Biochemist: We start with a 78-residue minibinder against an HTH domain-containing protein from Gemmiger. How does it sit?

Target: MSPDERQAAIWDIVFQRNYETVPNLACELGVSTRTIYEDLSRMKGKYSIITMPGRYGGVYITYEPRSRHRYLTQTQEMTLRKIIPLQPMETQQILQSILDVFARKHS

Starting binder: SDDDYEEYPENEPPLSPAGEEDLRASEFFFRQAPTALARGDKALALRYVGQYARYYKRSGAKYVDTDALLILVAQILA

The two are predicted to dock like this:
Amino acid sequence: MSPDERQAAIWDIVFQRNYETVPNLACELGVSTRTIYEDLSRMKGKYSIITMPGRYGGVYITYEPRSRHRYLTQTQEMTLRKIIPLQPMETQQILQSILDVFARKHS
Amino acid sequence: SDDDYEEYPENEPPLSPAGEEDLRASEFFFRQAPTALARGDKALALRYVGQYARYYKRSGAKYVDTDALLILVAQILA
């Protein structure tokens, strides 16, 4: 697992749980606590996390939503897909580009 | 020391300088669409929305106000 992949995994864990300890991250990811501290140091310029020292210390998400969504909602996506065939060609192309950029990707 | 705290972190990782420039371009185009719509030029307004989506994708940003976007699209197509 590359450092970038491991840092993404740390983010996913903390994002899902809002909080996690360094020892638990090290255990779950199969690395030393030193490695986790190095990852956290590199992540601070890239991810919305903070570390707090002390008895209740750990890794927290600090998330203030400037955007409500990462993707279009299901209703928004369905609405676009229904109206696209009714539009002139240029309009269809532009609305399709909105779906391409903002619709949730399916596996 | 307690310098590990970020006083006001953003919702997503920082973008590269090129990504920041593209995000600003996307925001510029988003603001132009209502101006074109106010003049009755729906085709131009929609093309601005298309440019917004293109530059937004190039920027690498991950969080968007999809409500505001869809309200604007609905106003253009009304």
């Amino acid at each position: 697992m590359s450092p970038d992949e491991r840092q993404a995994a740390i983010w996913d864990i903390v994002f899902q749980r809002n909080y996690e300890t360094v020892p638990n991250l090290a255990c779950e990811l199969g690395v030393s606590t030193r490695t986790i501290y190095e990852d956290l140091s590199r992540m601070k310029g890239k991810y919305s996390i903070i570390t707090m020292p002390g008895r209740y210390g750990g890794v927290y998400i600090t998330y203030e939503p400037r955007s409500r969504h990462r993707y279009l909602t299901q209703t928004q996506e369905m609405t676009l897909r229904k109206i696209i065939p009714l539009q002139p060609m240029e309009t269809q192309q532009i609305l399709q580009s909105i779906l391409d950029v903002f619709a949730r990707k399916h596996s | 020391s307690d310098d590990d705290y970020e006083e006001y972190p953003e919702n997503e990782p920082p973008l590269s300088p090129a990504g920041e420039e593209d995000l600003r371009a996307s925001e510029f185009f988003f603001r132009q669409a209502p101006t074109a719509l106010a003049r009755g030029d729906k085709a131009l307004a929609l093309r601005y929305v298309g440019q917004y989506a293109r530059y937004y994708k190039r920027s690498g940003a991950k969080y968007v106000d999809t409500d505001a976007l869809l309200i604007l699209v609905a106003q253009i197509l009304a």

Structural biologist: Every structure and binding outcome here is a computed prediction, not a measurement. The binder's second helix lays L46 against target T91 and I94, V49 against I98, K57 against V101, and Y52 and Y56 against F102. The following loop hydrogen-bonds to the backbone of target H69, and the third helix covers target L72, Q76 and L80.

Biochemist: Is the binder swap V64A something I'd regret ordering?

Structural biologist: No, predicted binding improves greatly, making this the current lead. This loop residue keeps its backbone bond to target H69 but gives up S67 and F102. The pose shifts, bringing binder Y56 onto target V101, and binder Y63 and D67 onto target H69. A smaller side chain may let the loop settle better.

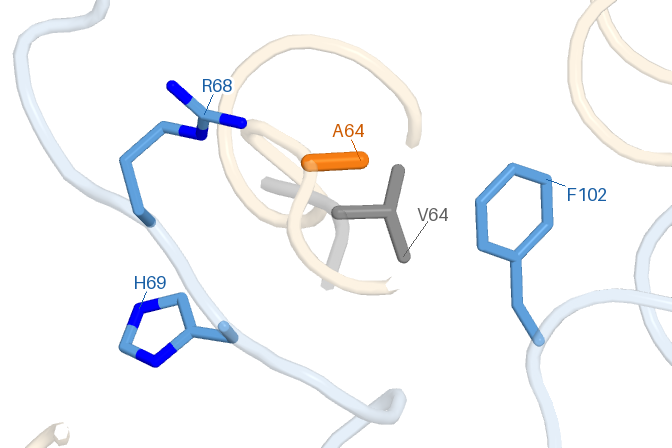
V64A near target R68, H69 and F102, with the old side chain gray, the new orange and target residues blue. These views use one predicted model apiece and draw its polar contacts as dashes; only those that persist from model to model count as bonds in the text.

Biochemist: L46W+Y56I+K57Y: keep or toss?

Structural biologist: Toss; modelled binding worsens sharply. All three sit in the second helix. W46 adds target L95 and Y57 stays on target V101, but I56 loses V101, retaining only F102. Removing that aromatic ring may hurt, though this step cannot separate the swaps.

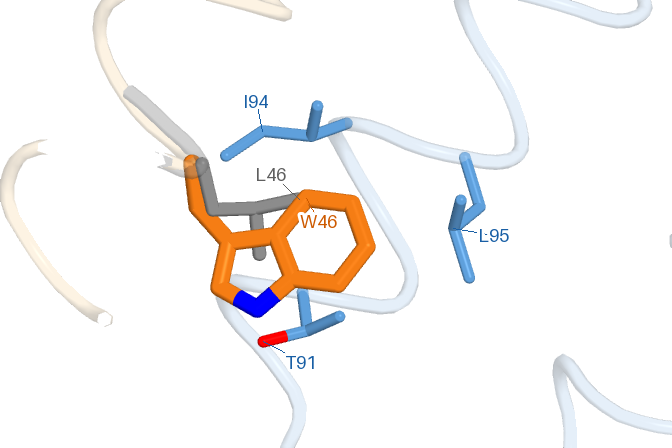
L46W beside target T91, I94 and L95.

Biochemist: What happens to binding in the I71R variant?

Structural biologist: It is predicted to stay put, so we retain I71. Neither side chain at this third-helix position makes lasting contact with the target, which may explain the tolerance.

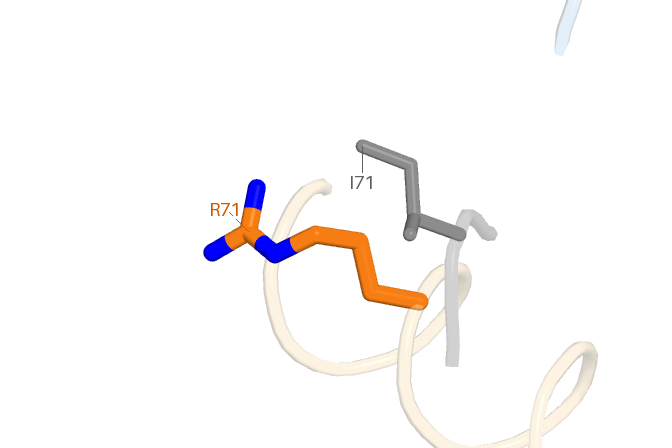
I71R, with no target residue near enough to draw.

Biochemist: Would L70M bind more weakly than the current lead, or more strongly?

Structural biologist: More strongly, by prediction, and it carries forward. Methionine meets the same target residues, L72, Q76 and L80, in a shifted pose. The contacts alone don't explain the gain; perhaps a flexible, unbranched chain fits this patch better.

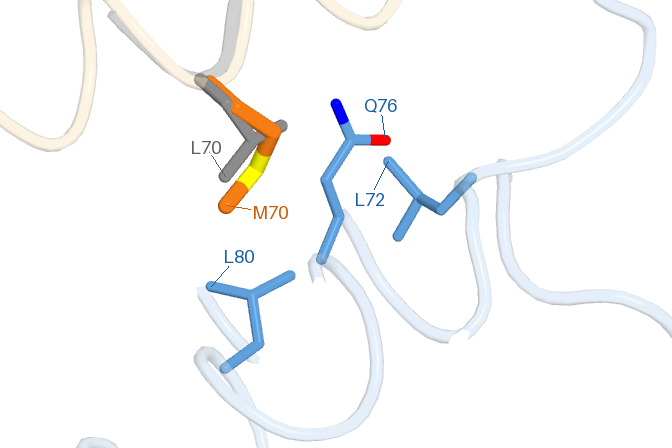
L70M beside target L72, Q76 and L80.

Biochemist: What happens to affinity when A64V is introduced?

Structural biologist: Computed affinity falls steeply, so alanine stays. Valine regains target F102 and binder T66 recovers a hydrogen bond to target Q76, but binder Y56 leaves target V101 and T66 leaves F102. The branched side chain seems to gain its contact at its neighbours' expense.

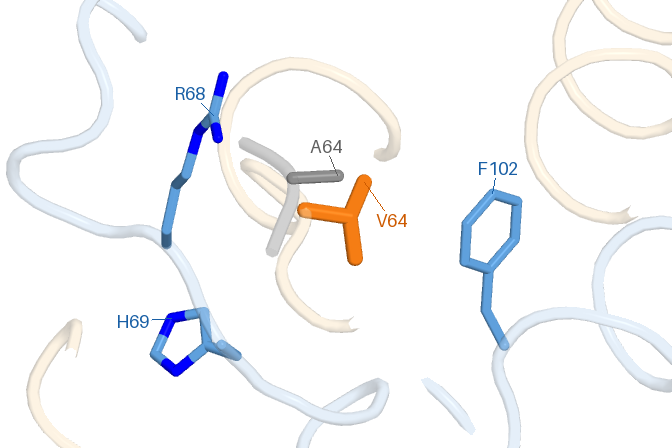
A64V near target R68, H69 and F102.

Biochemist: Would I regret ordering D67A?

Structural biologist: Probably; predicted binding gets worse. In the third helix, aspartate hydrogen-bonds to target Q76. Alanine has no side-chain acceptor and only grazes it, which plausibly explains the loss.

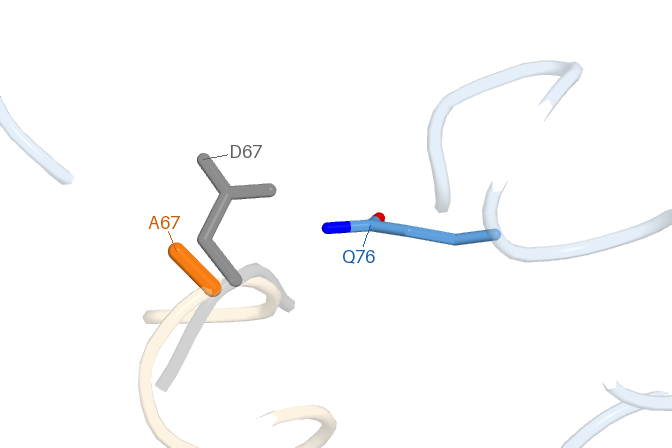
D67A beside target Q76.

Biochemist: Keep or toss R31L+K62R+T66V?

Structural biologist: Toss; expected binding worsens. In the first helix, R31 loses its hydrogen bond to the backbone of target Y56 and its packing against target Y60. Loop residue R62 hardly reaches target R70, and binder Y63 leaves target H69 and R70, although V66 adds target Y71. No single swap can be blamed.

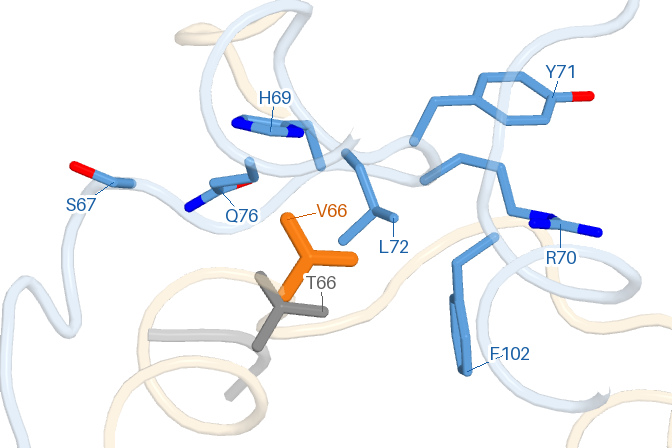
T66V among target S67, H69, R70, Y71, L72, Q76 and F102.

Biochemist: What happens to binding with R31Q+P34I+K62P?

Structural biologist: It goes down in the prediction. Q31 also forfeits target Y56 and Y60, its helix neighbour I34 loses target N18, and P62 only brushes target R70. Removing the lysine's positive charge near that arginine sounds helpful, but any benefit appears outweighed.

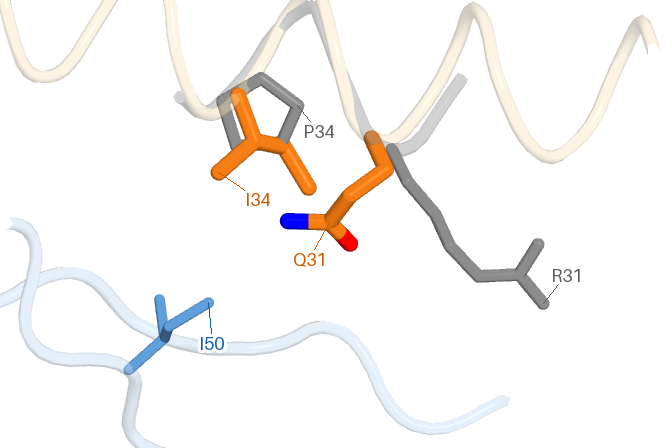
R31Q and P34I, with target I50.

Biochemist: Would D3E bind more weakly or more strongly?

Structural biologist: Probably neither; the predictions are roughly equal, and D3 stays. Both acids, in the binder's opening loop, lack a stable target partner.

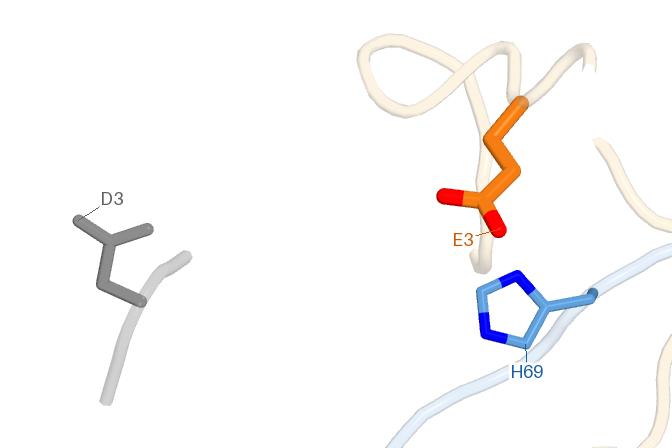
D3E, with target H69.

Biochemist: What does P9E do to affinity?

Structural biologist: Modelled affinity falls. This loop proline only skims target R68, and glutamate finds no lasting partner. As the pose shifts, binder Y63 leaves target H69 and R70. Proline's rigidity may help indirectly, but its own contacts explain little.

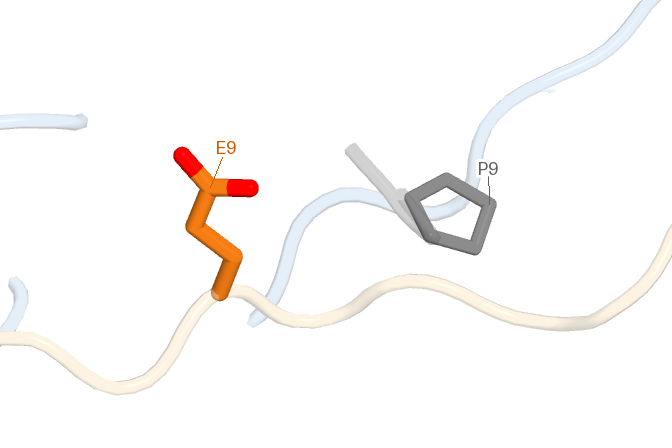
P9E, with no target residue within drawing range.

Biochemist: Is K57L an order I'd regret?

Structural biologist: Probably; computed binding weakens. Leucine rests on target V101 just as lysine does, so the more hydrophobic residue gains no partner. Binder Y63 again loses target H69 and R70 while binder Y56 moves onto R70, a rearrangement that may be the cost.

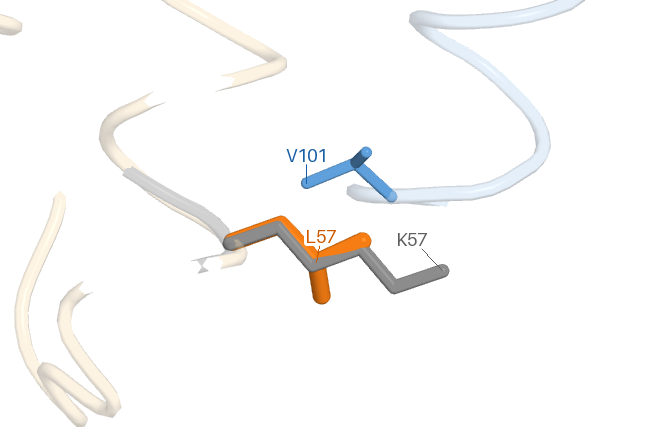
K57L beside target V101.

Biochemist: A53L: keep or toss?

Structural biologist: Either; predicted binding is about the same, and the current lead stands. Alanine scarcely reaches the target from the second helix, whereas leucine presses against target S97, I98 and F102. However, binder V49 loses I98 and binder Y52 loses F102, so the changes may cancel.

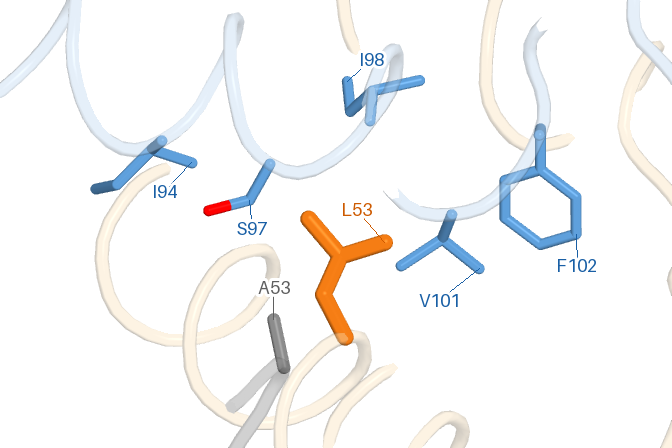
A53L among target I94, S97, I98, V101 and F102.

Biochemist: What happens to binding in E7D+M70Q+L77Y?

Structural biologist: It is predicted to drop greatly, and with no reliable pose, the new contacts are unknown. Beforehand, binder E7 has no steady partner, M70 covers target L72, Q76 and L80, and L77 lightly meets target I83, Q87, T91 and L95. Polarity at 70 or bulk at 77 could disrupt the third helix's fit, but that is conjecture.

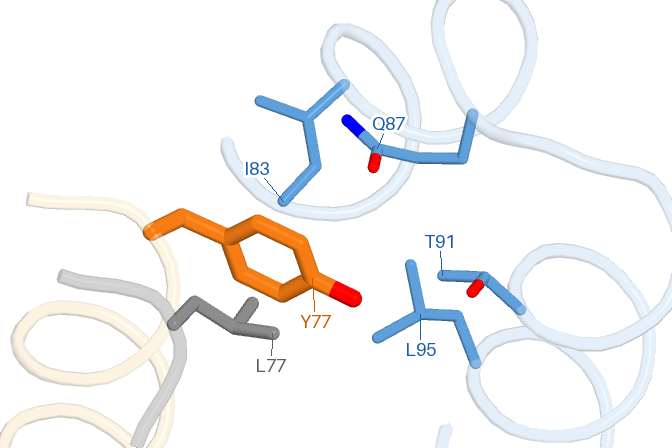
L77Y, with target I83, Q87, T91 and L95.

Biochemist: Would D67L bind more weakly than the current lead, or more strongly?

Structural biologist: More weakly, according to the prediction. Like alanine, leucine loses the hydrogen bond to target Q76. Two nonpolar residues of different sizes both fare worse, suggesting that the polar group matters.

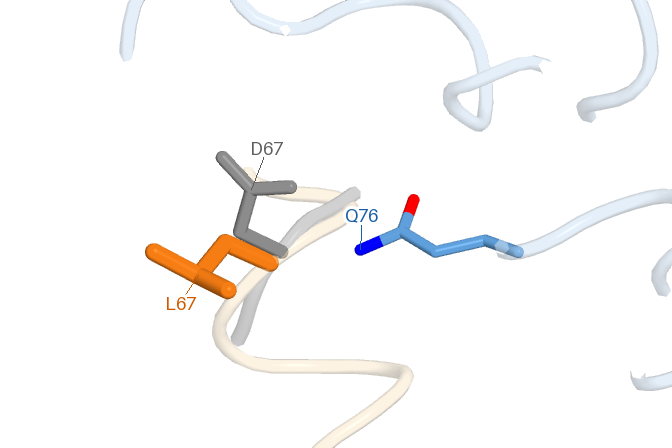
D67L beside target Q76.

Biochemist: What happens to affinity with F28I+A53V+Y56F?

Structural biologist: Predicted affinity rises, and all three swaps join the current lead. V53 nestles against target S97, I98 and V101, while F56 keeps target V101 and F102 without the hydroxyl. In the first helix, I28 gives up contact with target Y56. Better hydrophobic fit along the second helix is plausible, but no swap is tested alone.

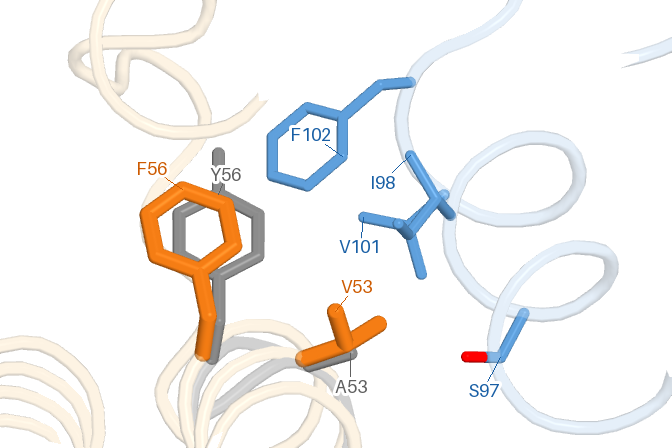
A53V and Y56F beside target S97, I98, V101 and F102.

Biochemist: Would I regret ordering R31M+A64I+D65T?

Structural biologist: Probably; modelled binding gets far worse. M31 picks up target I50, but T65 trades aspartate's hydrogen bonds to target R66 and S67 for contact with target I61. I64 keeps target H69 and F102, yet binder F56 leaves target V101 and binder T66 leaves F102. That echoes A64V, although the other swaps may contribute.

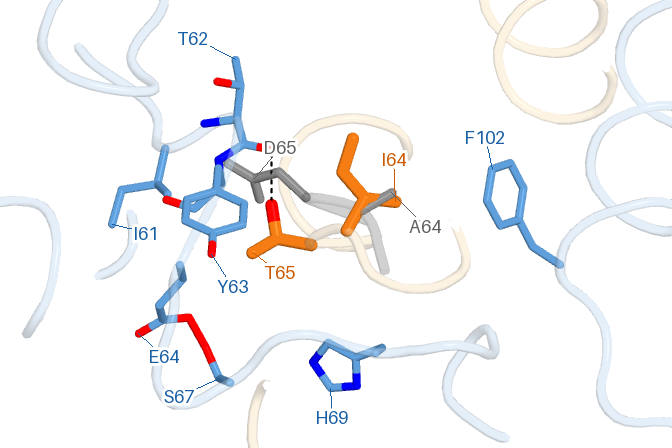
D65T and A64I, with target residues including I61, S67, H69 and F102.

Biochemist: Which design comes out best overall?

Structural biologist: The one carrying F28I+A53V+Y56F+V64A+L70M. Its interface is modelled confidently, and its predicted binding is far better than the start's.

Final binder: SDDDYEEYPENEPPLSPAGEEDLRASEIFFRQAPTALARGDKALALRYVGQYVRYFKRSGAKYADTDALMILVAQILA

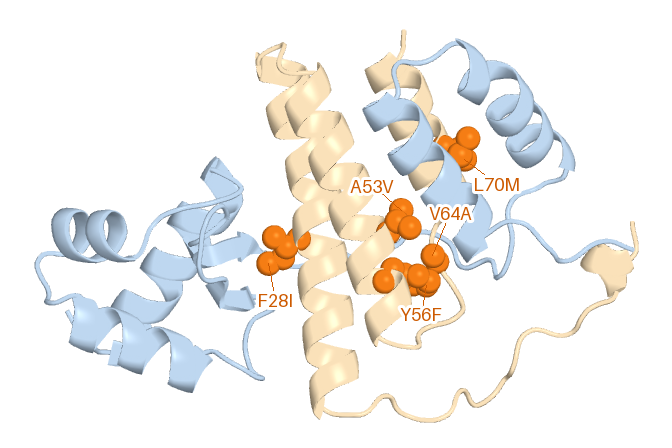
The final complex, with the target pale blue, the binder pale orange and side chains that differ from the start as orange spheres.

Biochemist: So what does this target want from a binder?

Structural biologist: The predictions favor nonpolar cover for the target helix bearing I94, I98, V101 and F102. The binder supplies it with L46 and L69, a modest side chain such as valine at 53, and aromatic rings at 52 and 56. Against the target loop from P65 to R70, they favor a small alanine at binder position 64, flanked by binder Y63 for packing and D65 for hydrogen bonds. In the third helix, they favor aspartate at 67 for target Q76 and methionine at 70 over target L72 and L80.

They disfavor branched side chains at binder position 64, nonpolar ones at 67, leucine at 57 and glutamate at 9. Replacing binder R31, K62 or D65 also calls for caution, though that evidence comes only from combined swaps.